# Tuning a nanobody against a RelE/ParE family toxin

How does a binder grip a surface that is part greasy and part charged? Hydrocarbon side chains favor burial, while acids and amides need partners to replace the water they lose. This site mixes both kinds across helices and strands, on a type II toxin-antitoxin system RelE/ParE family toxin from Sphingomonas. All structures and binding changes here came from computation, not experiment.

Target sequence: MAIVSWSIAASVELQAIIDFIDLSDSPAADRLGRRLAAAARSLDTFPNRGCEIAPGIRQLSVVYPYLIRYRVAGDRFEILSVRHGARDEDG

Starting nanobody: QVQLQESGGGLVQAGGSLRLSCAASGNTSGYKDKGWYRQAPGKEREFVAGIVGNVALVYADSVKGRFTISRDNAKNTVYLQMNSLKPEDTAVYYCAVGRRNTIFNPGALPYWGQGTQVTVSS

This is the structural model for those sequences.
């Protein structure tokens, strides 16, 4: 059984995203949290779902507009970051 | 109000395993952050593992690959499976629960268990 864990940095980023939405719409914040967690858990079954963006580093974009970066080490997956895709475009 | 009770601690030889349980009672619905902490004699309490925002599993570097946090929502219980135990894992283990943004600030966590001793002999 594969193990998916979150770095401290990624968990802080997740909390920031969820807390921002929670200010105005707590049910939407809860739904987003569950979708991001489900996307991360899907790596157990679909480890190549993300695109490789650097050696050993992949990016999962199935929860628009959020990007999940993760590392694969054997049967372990570590979530390294979660961020809003529009912020990466610097635009 | 929430009450937490740890169990499952004990004495084990190095390389062994223990499973800690943290049973919660009372109204826990608003407390989405859950964590395990430990304090060795003469040291500050340190984060071990947590569930952040009800969804993200986080581990201290010193325990990654050896410890696994999980939960059973029906029993309102959080678990810490500790494998490949080392003498440096000897400590009193505490569970705590809190609201979002509190798990990495133990001074802000409102509810703590009383602790369970884990002793790992060489």
């Amino acid at each position: 059984m594969a193990i998916v864990s979150w770095s401290i940095a990624a968990s802080v980023e997740l909390q920031a995203i969820i807390d921002f939405i929670d200010l105005s719409d707590s049910p939407a914040a809860d739904r987003l949290g569950r979708r991001l967690a489900a996307a991360a858990r899907s790596l157990d079954t679909f480890p190549n779902r993300g695109c490789e963006i650097a050696p050993g580093i992949r990016q999962l974009s199935v929860v628009y507009p959020y990007l999940i970066r993760y590392r694969v080490a054997g049967d372990r997956f570590e979530i390294l970051s979660v961020r809003h895709g529009a912020r990466d475009e610097d635009g | 109000q929430v009450q937490l009770q740890e169990s499952g601690g004990g004495l084990v030889q190095a390389g062994g395993s223990l499973r800690l349980s943290c049973a919660a009672s009372g109204n826990t619905s608003g407390y989405k952050d859950k964590g395990w902490y430990r304090q060795a004699p003469g040291k500050e309490r340190e984060f071990v593992a947590g569930i952040v925002g009800n969804v993200a599993l986080v581990y201290a570097d010193s325990v990654k690959g050896r410890f696994t946090i999980s939960r059973d929502n029906a029993k309102n219980t959080v678990y810490l499976q500790m494998n490949s135990l080392k003498p440096e894992d000897t400590a009193v283990y505490y569970c705590a629960v809190g609201r979002r943004n509190t798990i990495f600030n133990p001074g802000a966590l409102p509810y703590w268990g009383q602790g369970t001793q884990v002793t790992v002999s060489s």

Numbering runs sequentially along each chain, without an antibody scheme. Substitutions were always in the nanobody, and each candidate was compared with the baseline, the best design up to that point.

1. G53->H + F104->Y came out far ahead in the prediction. In CDR2, G53 had made no lasting contact, whereas histidine reached the target's I18. In CDR3, tyrosine kept phenylalanine's contact with target I8, added V12 and hydrogen-bonded to S11, which suits a ring with a polar tip. Either substitution may have helped, and the pair became the baseline.

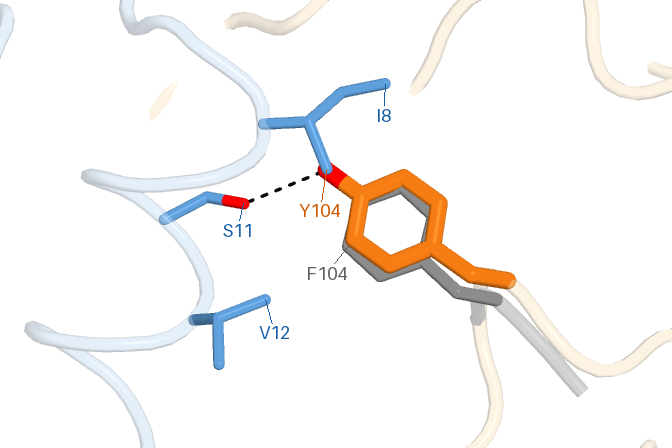
F104->Y beside target I8, S11 and V12, with the old side chain gray, the new one orange and target residues blue. In every panel, a dashed line is a polar contact in that particular model; the description keeps to bonds found in a majority of the models.

2. V58->K had a strongly negative predicted effect. This CDR2 valine had rested against the target's W6 and I8, and with lysine the complex could not be modelled reliably. A long, charged side chain probably suits that hydrophobic patch poorly.

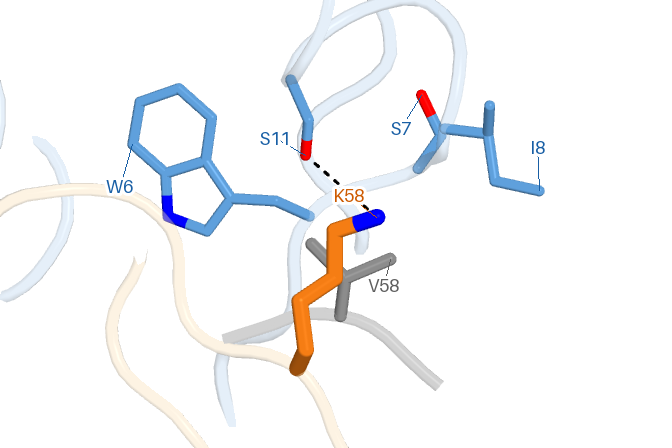
V58->K with target W6, S7, I8 and S11.

3. R100->D lowered predicted affinity. The CDR3 arginine had formed salt bridges with the target's D19 and D22. Aspartate gave these up and put a negative charge near D19, likely trading attraction for repulsion.

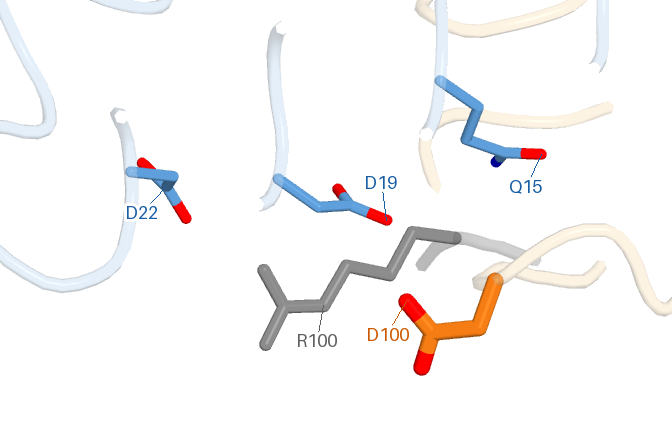
R100->D near target Q15, D19 and D22.

4. D33->N came out ahead in the prediction and was carried forward. Both side chains at this CDR1 position only grazed the target's Q15. Elsewhere, the nanobody's R100 and N101 gained backbone hydrogen bonds to Q15, while losing a salt bridge and a hydrogen bond, respectively, to target D19. Removing a negative charge near an acidic surface may have helped, though the local contacts don't settle it.

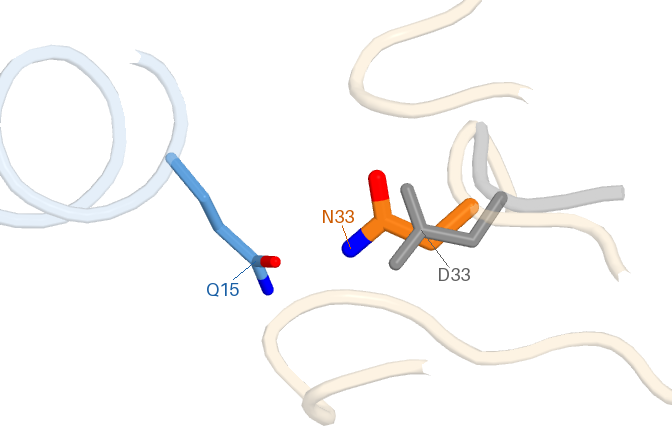
D33->N alongside target Q15.

5. With R100->Y + Y104->G, predicted affinity was much lower. Y100 still touched the target's D19 but lacked arginine's bonds to Q15 and D22, and glycine surrendered the contacts with I8, S11 and V12. The nanobody's N101 also lost its bond to Q15. New links from its R99 to D22 and its N33 to Q15 apparently could not compensate.

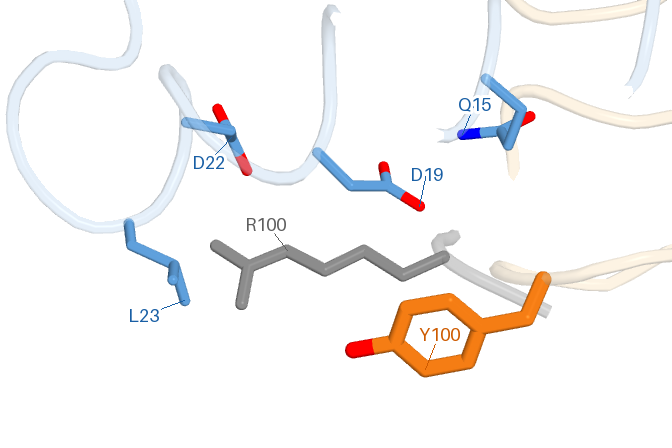
R100->Y with target Q15, D19, D22 and L23.

6. H53->Q + V58->T fell far behind in the prediction. Glutamine kept the contact with target I18 and added a hydrogen bond to Q15. Threonine bonded to the backbone of target W6 but lost valine's nonpolar contacts with W6 and I8. That packing may have been worth more than the new bonds, although neither substitution was tested alone.

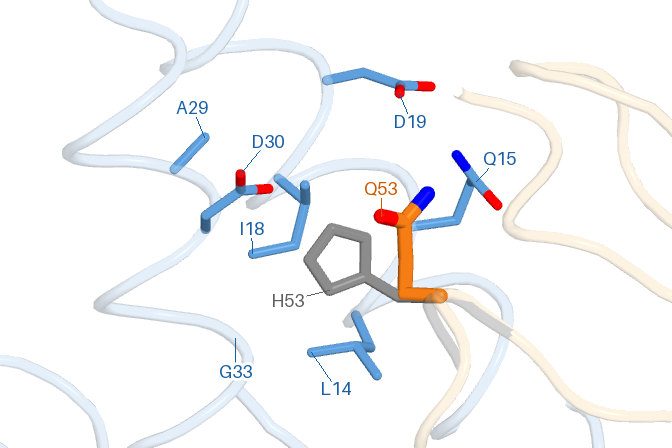
H53->Q amid target L14, Q15, I18, D19, A29, D30 and G33.

7. For H53->V + A56->W, the predicted effect was sharply negative. The baseline's H53 had touched target I18, and its A56, also in CDR2, had touched W6. No dependable binding arrangement emerged for the candidate. Tryptophan may have been too large for alanine's space, but valine could share the blame.

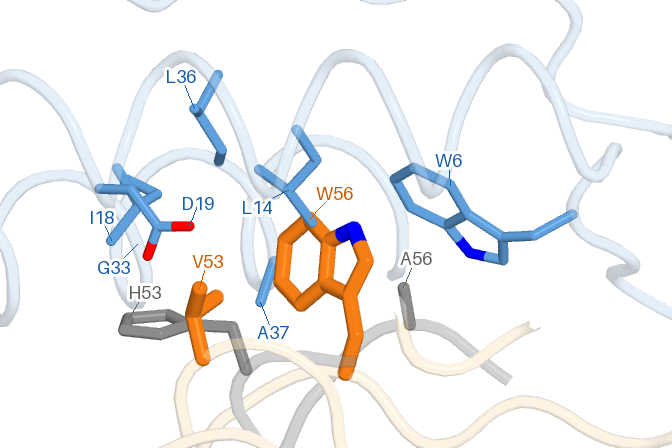
H53->V + A56->W with target W6, L14, I18, D19, G33, L36 and A37.

8. H53->Y alone gave much lower predicted affinity. Tyrosine kept the contact with target I18, reached G33 and hydrogen-bonded to the backbone of D30. These additions don't explain the loss; perhaps the longer aromatic side chain fitted awkwardly between the helices.

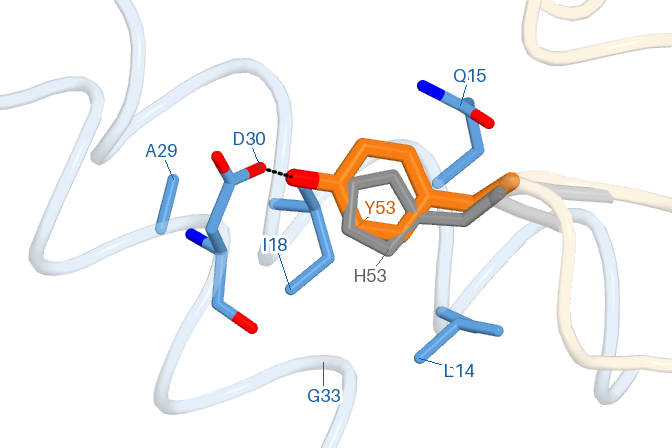
H53->Y among target L14, Q15, I18, A29, D30 and G33.

9. H53->N + R100->K came out behind in the prediction. Asparagine still met target I18, but lysine held none of arginine's contacts with Q15, D19 and D22. The nanobody's N101 traded its hydrogen bond to Q15 for simple contact, and its V55 reached target L14. Positive charge alone did not seem to reproduce arginine's role.

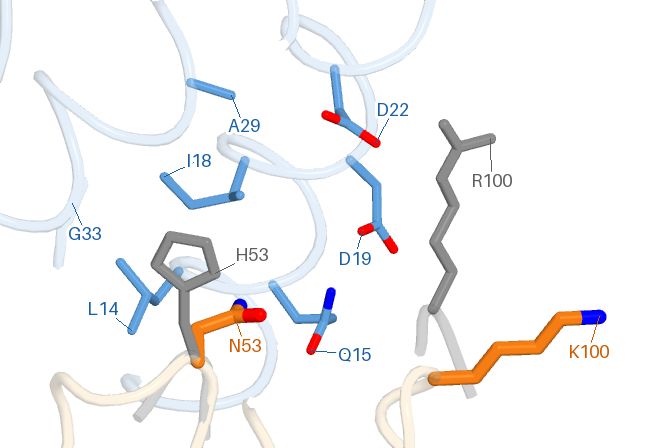
H53->N + R100->K with target L14, Q15, I18, D19, D22, A29 and G33.

10. A56->V + Y59->F had a large negative predicted effect. Valine added target L14 to alanine's contact with W6, and phenylalanine lay against S5 as tyrosine had. However, the nanobody's V52 lost touch with S11, and its V58 with W6. Extra bulk at 56 may have displaced CDR2, though the missing hydroxyl at 59 could also matter.

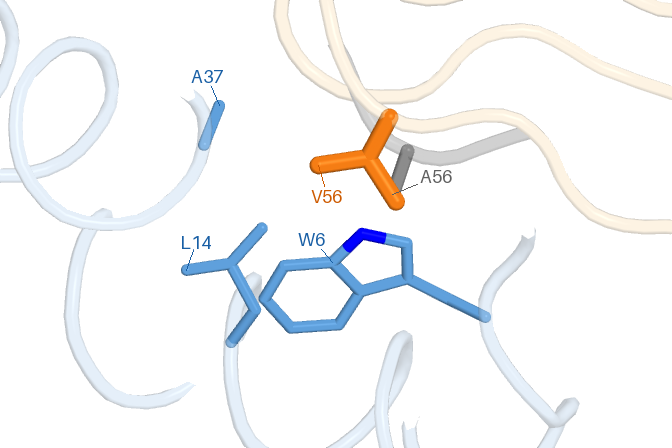
A56->V next to target W6, L14 and A37.

11. Predicted affinity dropped steeply with V58->Y + T102->L. V58 had nestled against target W6 and I8, while T102 in CDR3 had only brushed Q15. The candidate's placement was too uncertain to read contacts from. Crowding by a large ring at 58 is plausible, but leucine's part is unknown.

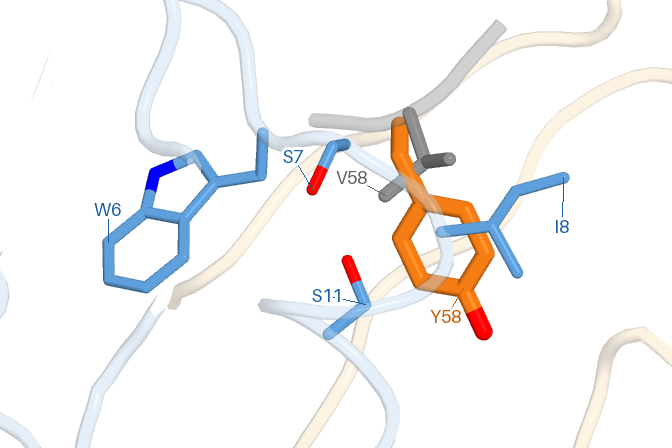
V58->Y with target W6, S7, I8 and S11.

12. V52->Y + T102->I finished far behind in the prediction. In CDR2, V52 had contacted the target's S11 and Q15; tyrosine met L14 and Q15 instead, and isoleucine made fuller contact with Q15 than threonine had. The nanobody's Y104 lost its hydrogen bond to S11, suggesting that added bulk disturbed the fit along this helix.

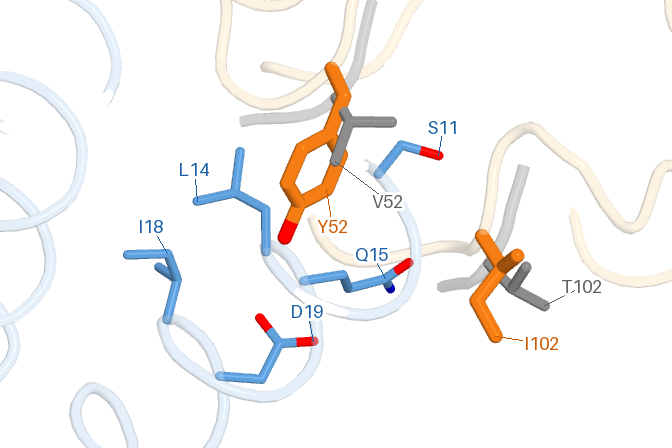
V52->Y + T102->I beside target S11, L14, Q15, I18 and D19.

13. The predicted effect of V52->L was strongly negative. Leucine touched the same target residues, S11 and Q15, and the nanobody's Y104 even gained packing against S11. The contacts offer no explanation, but both larger replacements at 52 would fit a space sized for valine.

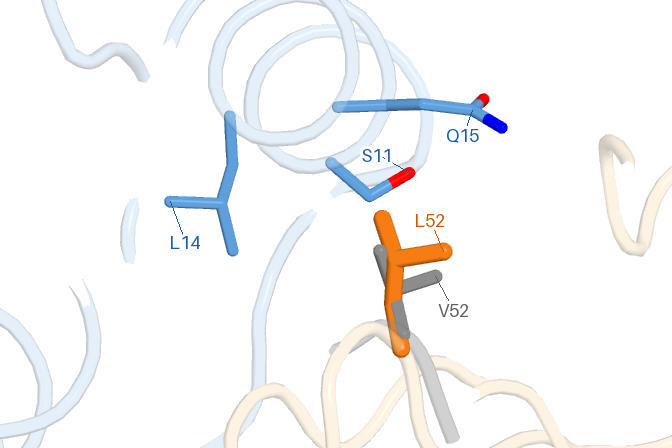
V52->L against target S11, L14 and Q15.

14. L57->R + R100->H left predicted affinity about level, so the baseline stayed. CDR2 position 57 kept its backbone-to-backbone hydrogen bond with target W6, which needs no particular side chain. Histidine lost arginine's bonds to D22 but kept the backbone bond to Q15 and hydrogen-bonded to D19. That exchange, with new contacts from the nanobody's V55 to W6 and L14, may have balanced out.

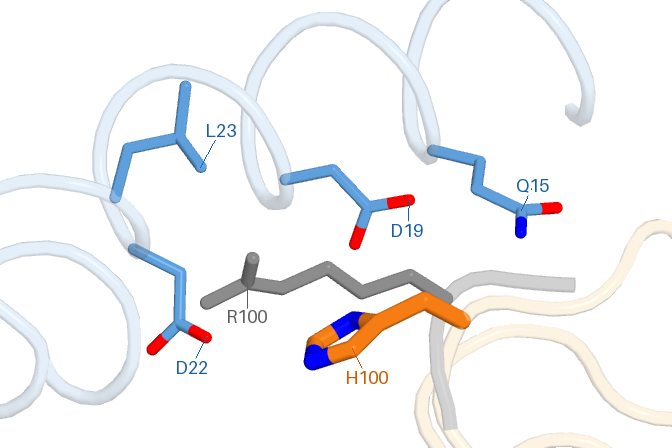
R100->H near target Q15, D19, D22 and L23.

15. V58->Q + N101->L gave far lower predicted affinity. V58 had covered target W6 and I8, and N101 had made a backbone hydrogen bond to Q15. The model found no convincing placement for the candidate. Glutamine probably suited the greasy patch poorly, although leucine may also have unsettled CDR3.

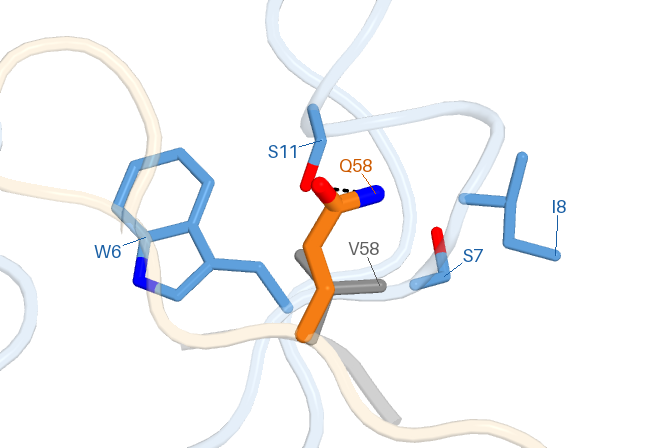
V58->Q with target W6, S7, I8 and S11.

16. Y59->M + R100->A trailed by a wide margin in the prediction. Methionine only skimmed target S5, where the tyrosine ring had rested. Alanine lost arginine's contacts with D19 and D22 and hardly reached Q15, while the nanobody's N101 touched Q15 without its former hydrogen bond. Both thinned contacts may have contributed.

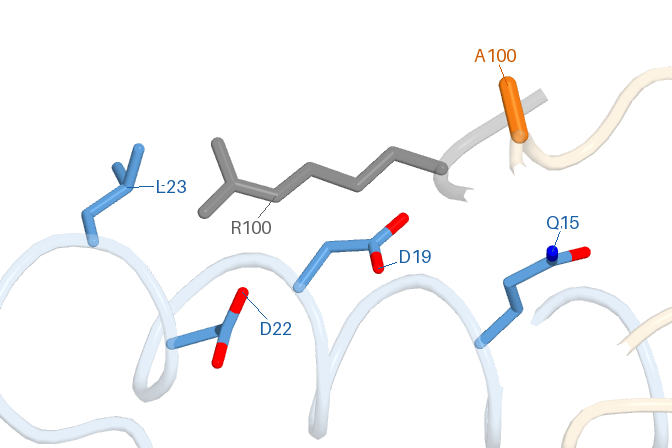
R100->A with target Q15, D19, D22 and L23.

17. H53->L + V55->F had a positive predicted effect and became the baseline. Leucine extended histidine's contact with target I18 to L14 and Q15. In the same loop, phenylalanine kept valine's contact with A37 and added W6, L14 and G33. The nanobody's N33 gained a hydrogen bond to Q15, while R100 and N101 lost theirs. Together, the nonpolar side chains probably covered the hydrophobic surface more fully.

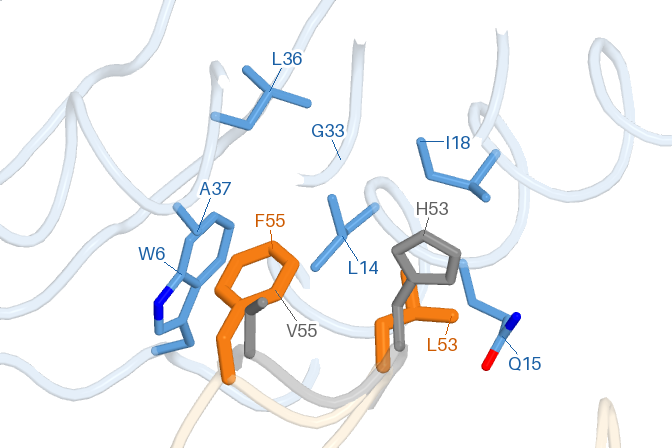
H53->L + V55->F among target W6, L14, Q15, I18, G33, L36 and A37.

That candidate was the best overall, with a confidently modelled interface and far higher predicted affinity than the start. Its net substitutions were D33->N + G53->L + V55->F + F104->Y.

Final nanobody: QVQLQESGGGLVQAGGSLRLSCAASGNTSGYKNKGWYRQAPGKEREFVAGIVLNFALVYADSVKGRFTISRDNAKNTVYLQMNSLKPEDTAVYYCAVGRRNTIYNPGALPYWGQGTQVTVSS

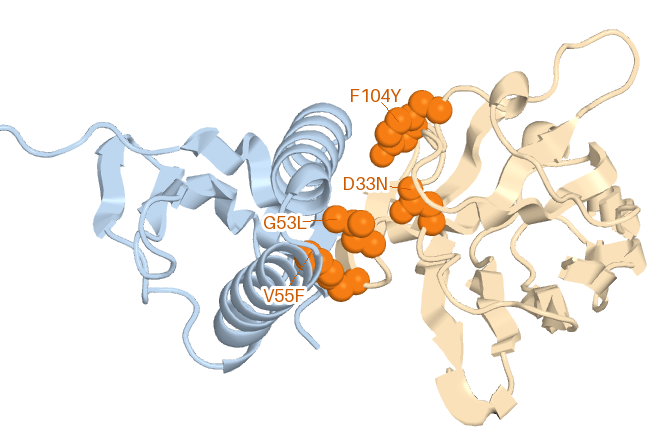
The final complex, with the target pale blue, the nanobody pale orange and side chains that differ from the start as orange spheres.

## What this target wants

The predictions favor a closely fitted, largely nonpolar CDR2. Leucine at 53 and phenylalanine at 55, supported as a pair, cover the target's W6, L14, I18 and A37. Small side chains are favored around them: valine at 52, alanine at 56 and valine at 58, where every candidate with a replacement fell far behind. Position 57 supplies a backbone bond to target W6, and tyrosine at 59 rests on S5.

Around this core, the predictions favor polar groups with matching partners: neutral N33 for the target's Q15, R100 for its acidic D19 and D22, and Y104 for S11 and neighboring I8 and V12. Histidine at 100 was tolerated alongside L57->R. Framework K64 pairs with target E78, though it was never varied.

They disfavor an acid at 100, tyrosine at 53, added bulk at 52 and probably 56, and polar or large residues at 58. Extra contacts or hydrogen bonds did not by themselves ensure higher predicted affinity.